Designing a nanobody against ATP synthase subunit delta

The target is ATP synthase subunit delta from a marine sediment metagenome, possibly a single domain of it.

Target sequence: MEKQKIIEDVFDKALEIILKLNVKEYHNFIKKLILDNIEIGDETIFIGSSDQRKISESFIEDINKELKSKGEKGVLKLSVSYLPIKGGVVIGYGKIRKNISLELLLKNVREESEMQISKDLFN

Starting nanobody: QVQLQESGGGLVQPGGSLRLSCAASGSISDINIMGWYRQAPGKQRELVAAISPDGSTLYADSVKGRFTISRDNAKNTVYLQMNSLKPEDTAVYYCTALRIADFPFYWGQGTQVTVSS

In silico complex, binder last:
């Protein structure tokens, strides 16, 4: 299908909105990403260097407290190593990594919306 | 879950105007982009306008100067004012939303706009 320029501009705007979030809003966004994508509660959380000042060990410990209050393991760790991502997180457990970076999330949403456009043509 | 309900479509003569409304309800995030797609018979769906929470807007070239998108964040409602309507604007118009908190793309049921003499 032909890609419409305005659609590209919309997803560029979505990225801009996320990157302009204040610290509280970004924390809520990242917390939701972590909680929706962990399975065990002892995973390692990786961030990009651009988030070094926004995402701290105390933020991760607040999530651990919430997990423990739900009966979960609640021993997530913040990696000391940074990954080359603009935002979001990567979640690691052993050798497995789940990429929840902003770049990949927006790419996936864009692809899903383009598939919905194709699906509707068959009505 | 987000639900989108469009209204305001109808039959209008060329040069006329219509105002579409779309109310969003359900699990509304504080951060979303809302917009309008249209699909004419036998054509691909076309995004015609979008608006972000801060009020910034985007328009397809085919509607610039004739259509105006706006939103009321307190009511979670987006509007499309369509002026100087032409027969090529005839389509089903779908409200859409991108909810950034969990990244689904939501669609309404669509409302028919028909521009003919």
């Amino acid at each position: 299908m032909e890609k419409q320029k305005i659609i590209e501009d919309v997803f560029d705007k979505a990225l801009e909105i996320i990157l302009k979030l204040n610290v509280k809003e970004y924390h809520n966004f990242i917390k939701k990403l972590i909680l929706d994508n962990i399975e065990i509660g002892d995973e390692t959380i990786f961030i990009g260097s651009s988030d070094q000042r926004k995402i701290s060990e105390s933020f991760i410990e607040d999530i651990n407290k919430e997990l423990k209050s739900k009966g979960e393991k609640g021993v997530l760790k913040l990696s000391v190593s940074y990954l080359p991502i603009k935002g979001g997180v990567v979640i690691g457990y052993g050798k497995i990594r789940k990429n929840i970076s902003l770049e990949l999330l927006l790419k996936n949403v864009r692809e899903e919306s383009e598939m919905q456009i194709s699906k509707d043509l068959f009505n | 879950q987000v639900q989108l309900q469009e209204s305001g479509g109808g039959l209008v003569q060329p040069g006329g105007s219509l105002r579409l409304s779309c109310a969003a309800s359900g699990s509304i995030s504080d951060i979303n982009i809302m917009g309008w797609y249209r699909q004419a018979p036998g054509k691909q769906r076309e995004l015609v306008a979008a608006i972000s929470p801060d009020g910034s807007t985007l328009y397809a070239d085919s509607v610039k100067g004739r259509f105006t998108i706006s939103r009321d964040n307190a009511k979670n409602t987006v509007y499309l004012q369509m002026n100087s309507l032409k027969p090529e604007d005839t389509a089903v118009y779908y409200c859409t939303a991108l909810r950034i908190a969990d990244f689904p793309f939501y669609w309404g049921q669509g409302t028919q706009v028909t521009v003919s003499s």

The site is largely helical, running from target M1 to F29 and from L102 to I117. It is mostly hydrophobic, with charged residues such as D9 and K13. Numbering is sequential along each chain, rather than by an antibody scheme. Nothing here is measured: all structures and outcomes are computed predictions. Each round alters the running best, initially the starting nanobody, and every replacement is in the binder.

1. Problem: Is the target predicted to be bound less tightly after L58V+L98N+F103Y? Solution: Yes, far less tightly. Originally, CDR2's L58 lies against target I6, D9 and V10, while in CDR3, L98 meets target F11 and F103 nestles among target I18, F29, L105, L106 and V109. The variant has no reliable pose. Bringing an amide and a hydroxyl to greasy surfaces may be costly, but no single replacement can be blamed.

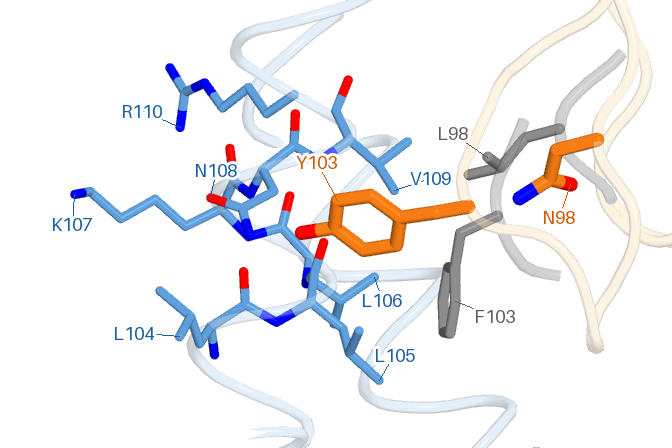
F103Y and L98N overlaid on the earlier pose near target L105, L106 and V109, with old side chains gray, new ones orange and target residues blue. Throughout, dashed lines are the polar contacts of just the one model drawn; the text follows the consensus of the predictions, so the two can differ.

2. Problem: Categorise the predicted effect of D102N: affinity-enhancing, affinity-reducing or affinity-neutral. Solution: Affinity-reducing. D102 in CDR3 only grazes target K32, yet with asparagine the complex cannot be placed confidently. Removing a negative charge near a lysine may cost a longer-range attraction, though so slight a contact explains little.

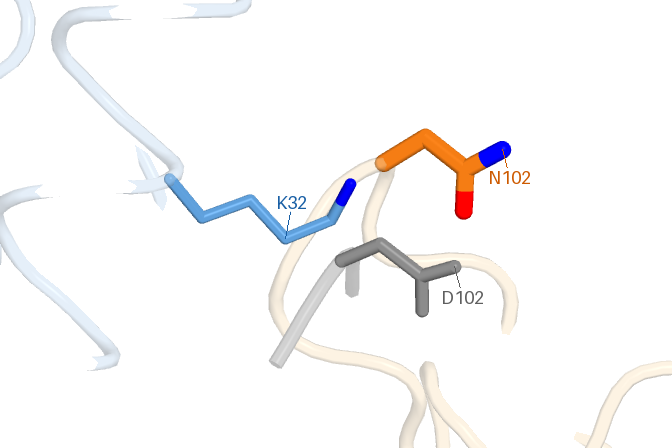
D102N beside target K32.

3. Problem: Is D54N+L58I+A101L predicted to strengthen or weaken binding? Solution: To weaken it greatly. CDR2's D54 forms a salt bridge with target K13, which neutral asparagine cannot do. L58I moves the branch point of a side chain lying on target I6, D9 and V10, and A101L enlarges a CDR3 residue that skims target F29 and K32. With no dependable pose, the lost charge is only a suspect.

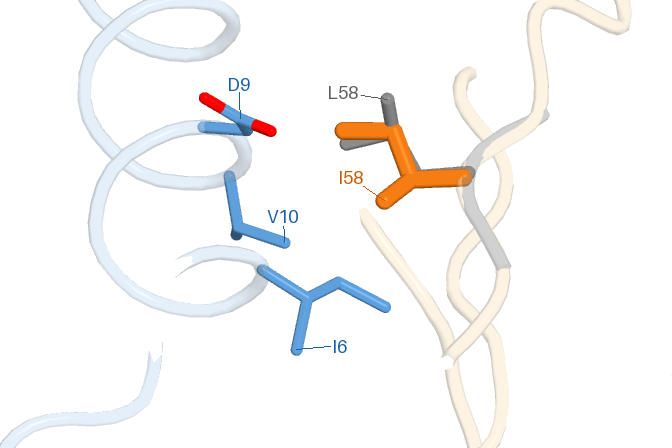
L58I overlaid on the earlier pose, with target I6, D9 and V10.

4. Problem: Is the target expected to be bound less tightly after P53K+L98Y+A101V? Solution: Yes, much less. CDR2's P53 brushes target I17, L98 rests on target F11, and A101 lies near target F29. The new arrangement is uncertain. Losing proline's rigidity or crowding F11 with a tyrosine could each contribute.

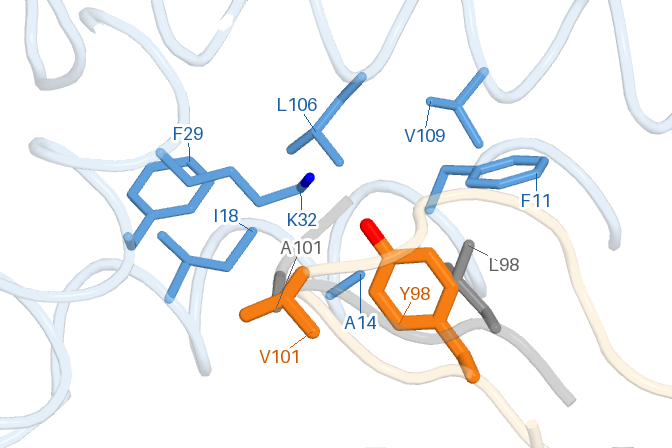
L98Y and A101V near target F11, F29 and K32.

5. Problem: Categorise the predicted effect of S52W+I100T+F105N on affinity. Solution: Strongly affinity-reducing. Beforehand, CDR2's S52 touches target K13, CDR3's I100 covers target A14, I17 and I18, and CDR3's F105 meets target S113. No convincing pose remains. Two hydrophobic side chains turn polar while a small one becomes very bulky, and these effects cannot be separated.

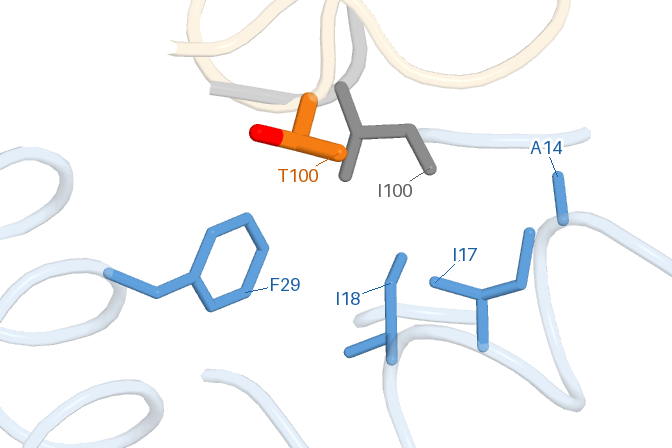
I100T overlaid on the earlier pose, with target A14, I17 and I18.

6. Problem: Is F105L predicted to strengthen or weaken binding? Solution: Neither; predicted binding stays about the same. Leucine sits against target S113 just as phenylalanine does, suggesting that this CDR3 contact needs no aromatic ring. The starting nanobody remains the running best.

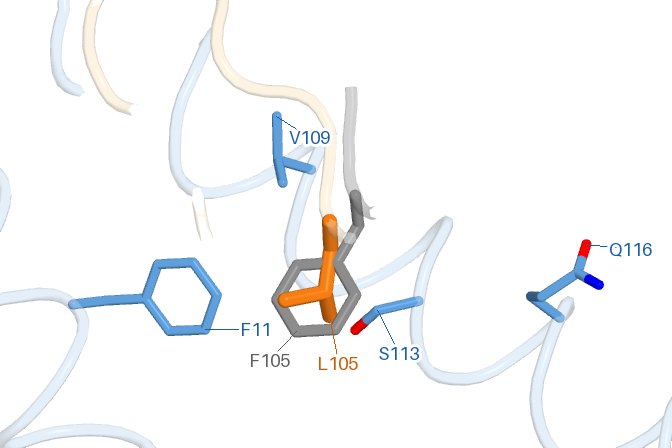
F105L with target V109, S113 and Q116.

7. Problem: Is the target predicted to be bound less tightly after I33V+D54T+S56D+A101P? Solution: Yes, by a wide margin. CDR1's I33 spans target V10, K13, A14 and I17, and valine offers less surface. D54T removes the salt bridge to target K13, S56D alters a CDR2 hydrogen-bond partner of that lysine, and A101P constrains the CDR3 backbone. The model settles on no pose, leaving the cause open.

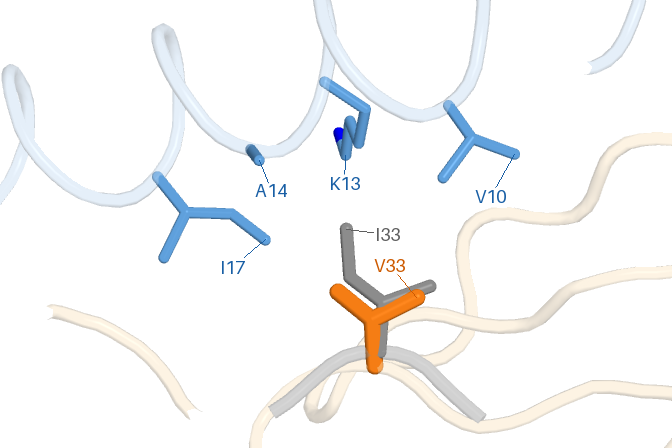
I33V overlaid on the earlier pose, with target V10, K13, A14 and I17.

8. Problem: Is S52Y+L58N+F105L expected to be affinity-enhancing, affinity-reducing or affinity-neutral? Solution: Affinity-enhancing, and it becomes the running best. Y52 reaches target V10 as well as K13. N58 keeps leucine's contact with target I6, gives up V10 and hydrogen-bonds to target D9. Binder L105 touches target V109 besides S113. These changes apparently outweigh the loss of the I33 contact and S56 hydrogen bond with target K13. Since F105L alone is neutral, the CDR2 pair is the likelier source, with a ring covering nonpolar surface and an amide matching a carboxylate.

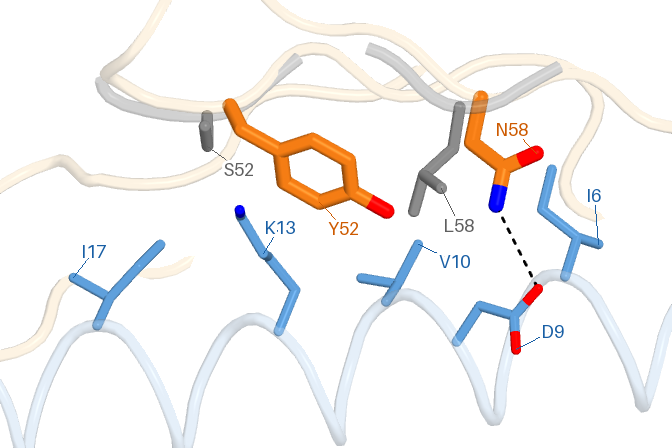
L58N and S52Y with target I6, D9, V10 and K13.

9. Problem: Is I100V+F103M predicted to strengthen or weaken binding? Solution: To strengthen it, and both replacements carry forward. In the running best, I100 rests only on target I18, whereas the smaller V100 meets A14, I17 and I18. M103 keeps target I18, F29, L105 and L106 but loses L102 and V109. Binder N32, I33 and Y37 gain target I17, K13 and S113, respectively. CDR3 may seat better while staying hydrophobic, although neither replacement is tested alone.

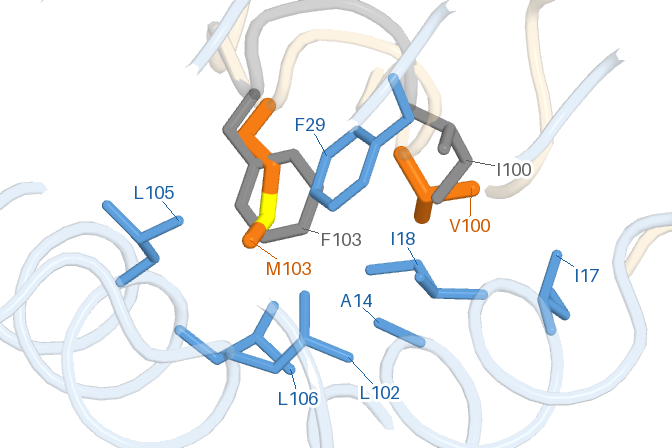
F103M and I100V with target A14, I17, I18, F29 and L106.

10. Problem: Is the target modelled as bound less tightly after I33Y+Y59W+A101W+M103I? Solution: Yes, far less. Larger aromatics replace I33, which lies along the target helix from V10 to I17, CDR2's Y59, which grazes target I6, and A101, which grazes target F29. A branched isoleucine replaces flexible M103 in the hydrophobic cluster. Crowding is plausible, but no trustworthy pose shows where.

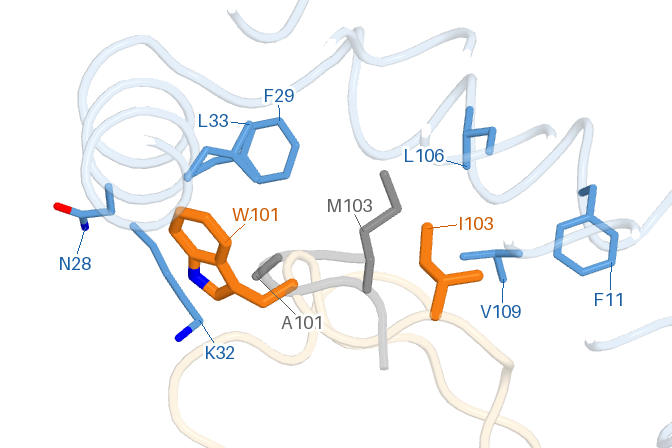
M103I and A101W near target F29, K32, L33 and L106.

11. Problem: Categorise the predicted effect of R99V on affinity. Solution: Affinity-neutral. Neither arginine nor valine makes a lasting target contact from this CDR3 position, which probably explains why the charge is dispensable. The running best is unchanged.

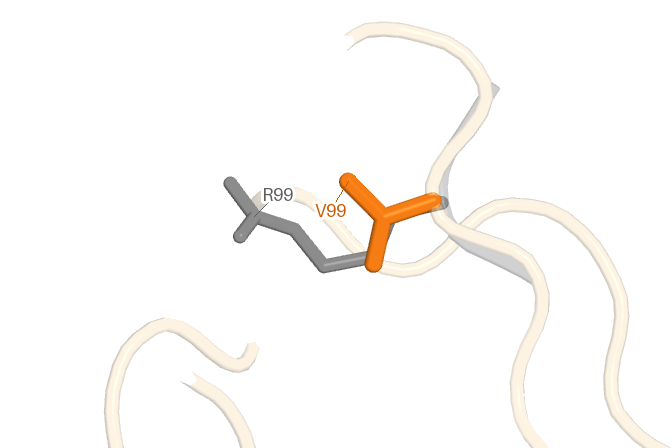
R99V, with no target residue close enough to draw.

12. Problem: Is D30S+R99V+M103F+P104K predicted to strengthen or weaken binding? Solution: To strengthen it, giving a new running best. The restored F103 adds target L102 to methionine's contacts. CDR3's K104 brushes target V109, where proline has no steady contact, and framework Q44 picks up target M1. Positions 30, in CDR1, and 99 stay clear of the target. The ring may fill the cluster better, so round 9 does not show that methionine is preferred, but changes in charge and loop flexibility could also matter.

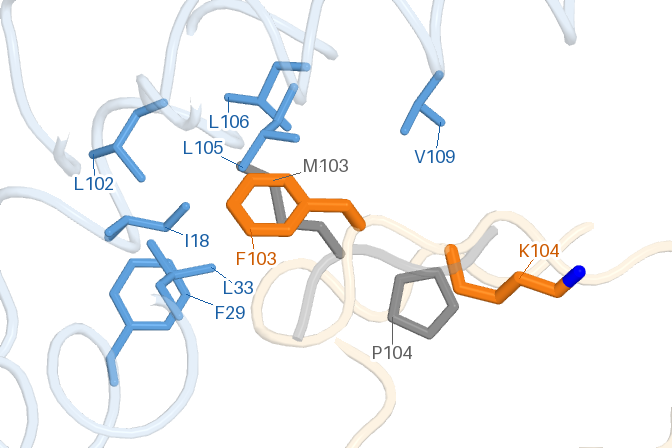
M103F and P104K with target I18, F29, L102, L106 and V109.

13. Problem: Is the target predicted to be bound less tightly after N32L+I33F+Y52H? Solution: Yes, less tightly. In CDR1, L32 covers target A14, I17 and I18, where asparagine only skims I17. F33 keeps target V10 but trades K13 and I17 for F11. H52 retains tyrosine's contacts and hydrogen-bonds to the backbone of target V10. Elsewhere, despite some new packing, binder N58 loses its hydrogen bond to target D9, and V100 and Q44 lose target A14 and M1. The new contacts seem to displace useful ones.

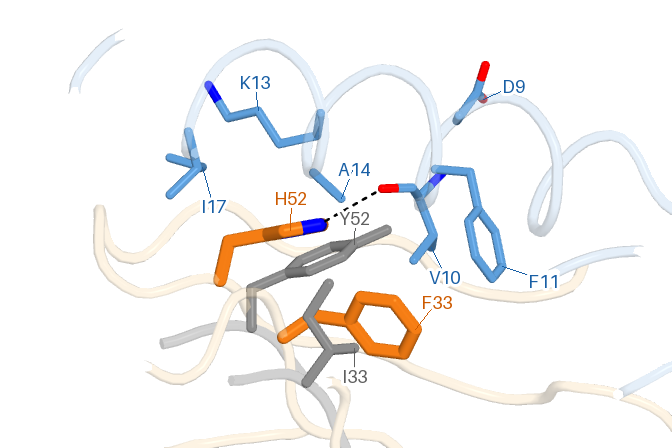
Y52H and I33F with target D9, V10, F11, K13 and I17.

14. Problem: Categorise the expected effect of A50M+Y52R on affinity. Solution: Strongly affinity-reducing. CDR2's A50 sits just within reach of target I6 and V10, and Y52 lies on target V10 and K13. The variant's placement is unreliable. Methionine may lack room, and arginine would put a positive charge beside the lysine.

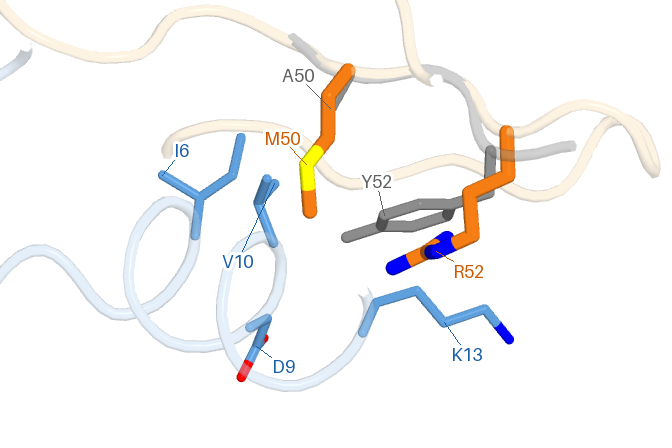
Y52R and A50M overlaid on the earlier pose, with target I6, D9, V10 and K13.

15. Problem: Is L98Q predicted to strengthen or weaken binding? Solution: To weaken it greatly. Leucine presses on target F11, while glutamine leaves it and merely grazes A14. Binder I33 shifts from target K13 and I17 to F11, and P53 loses target I17. A new hydrogen bond from binder N32 to the backbone of target A14 does not compensate. This lone replacement suggests that F11 needs a well-fitted nonpolar partner, consistent with the losses involving L98N and L98Y.

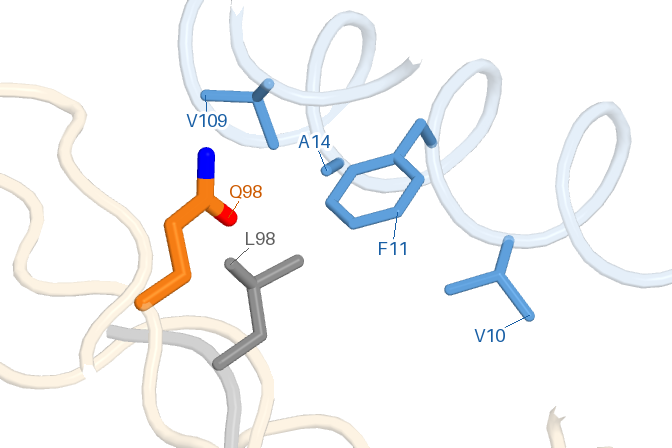
L98Q with target V10, F11 and A14.

16. Problem: Is the target expected to be bound less tightly after V100D+D102A+L105T? Solution: Yes, much less. D100 loses valine's hold on target A14 and I18, A102 loses the faint contact with target K32, and T105 only skims target V109 and S113, where leucine rests on S113. A carboxylate suits the hydrophobic patch poorly, though all three CDR3 changes may contribute.

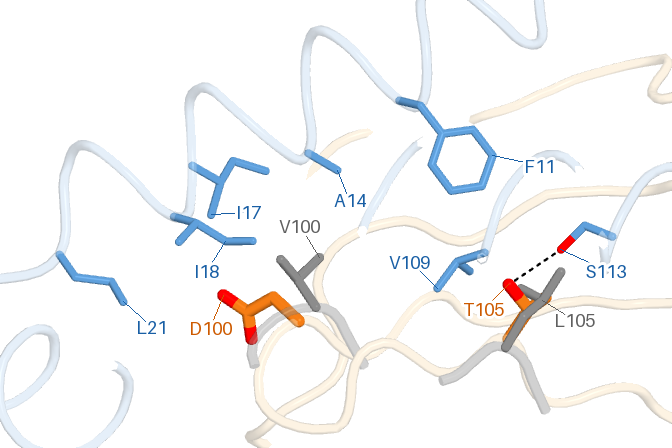
V100D and L105T with target A14, I18, V109 and S113.

17. Problem: Is A101M predicted to be affinity-enhancing, affinity-reducing or affinity-neutral? Solution: Affinity-enhancing, and it becomes the running best. Alanine hardly reaches target F29, but methionine lies against both F29 and L21, and framework Q39 gains target I117. A long, flexible side chain seems to extend the hydrophobic interface. Leucine, valine, proline and tryptophan appear here only alongside other replacements, so their own effects are unknown.

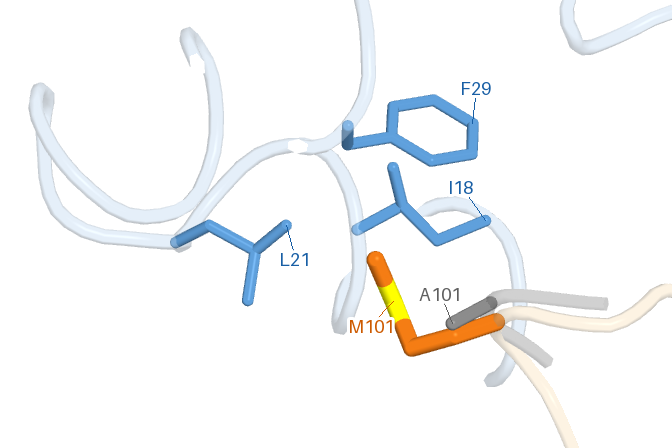
A101M with target I18, L21 and F29.

18. Problem: Is Y52V+V100H+F103W+L105Q predicted to strengthen or weaken binding? Solution: To weaken it greatly. The ring over target V10 and K13 is removed, polar groups replace the side chains facing target A14, I18 and S113, and a larger ring replaces F103 beside target F29 and L106. No credible pose emerges to distinguish these effects.

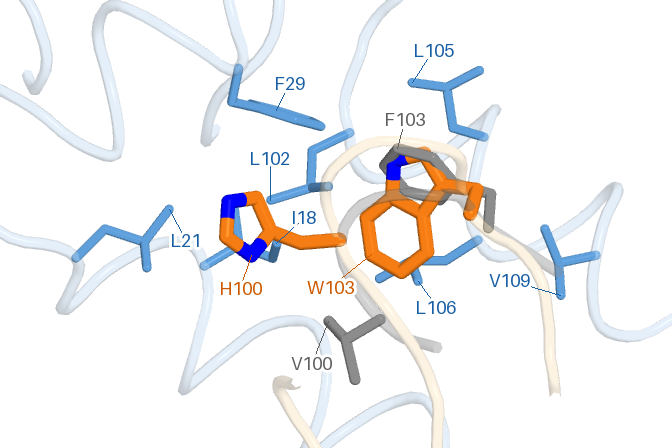
F103W and V100H with target I18, L21, F29, L105 and L106.

The best design overall comes from round 17 and carries D30S+S52Y+L58N+R99V+I100V+A101M+P104K+F105L. It is predicted to bind far better than the starting nanobody, with a confidently modelled interface.

Final nanobody: QVQLQESGGGLVQPGGSLRLSCAASGSISSINIMGWYRQAPGKQRELVAAIYPDGSTNYADSVKGRFTISRDNAKNTVYLQMNSLKPEDTAVYYCTALVVMDFKLYWGQGTQVTVSS

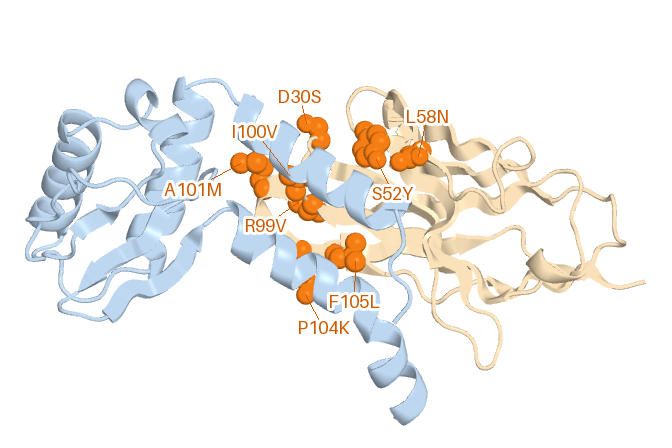
The final complex, with the target pale blue, the binder pale orange and side chains that differ from the start as orange spheres.

For this target, the predictions favor a hydrophobic CDR3: leucine at 98 against target F11, valine at 100 against A14 and I18, methionine at 101 against L21 and F29, and phenylalanine at 103 among target I18, F29, L105 and L106. Binder position 105 accepts leucine or phenylalanine, and 99 tolerates arginine or valine. Along the target's first helix, they favor keeping binder I33 and pairing Y52, over target V10 and K13, with N58, which hydrogen-bonds to target D9. Framework L47 supports this with contacts to target I6 and I7 and a backbone hydrogen bond to Q4.

The clearest replacements to avoid are L98Q and D102N, each predicted to weaken binding alone. On the weaker evidence of combined replacements, the predictions also disfavor polar side chains at binder 100 and 105, aromatics at 33, arginine at 52 and removal of the charge at 54.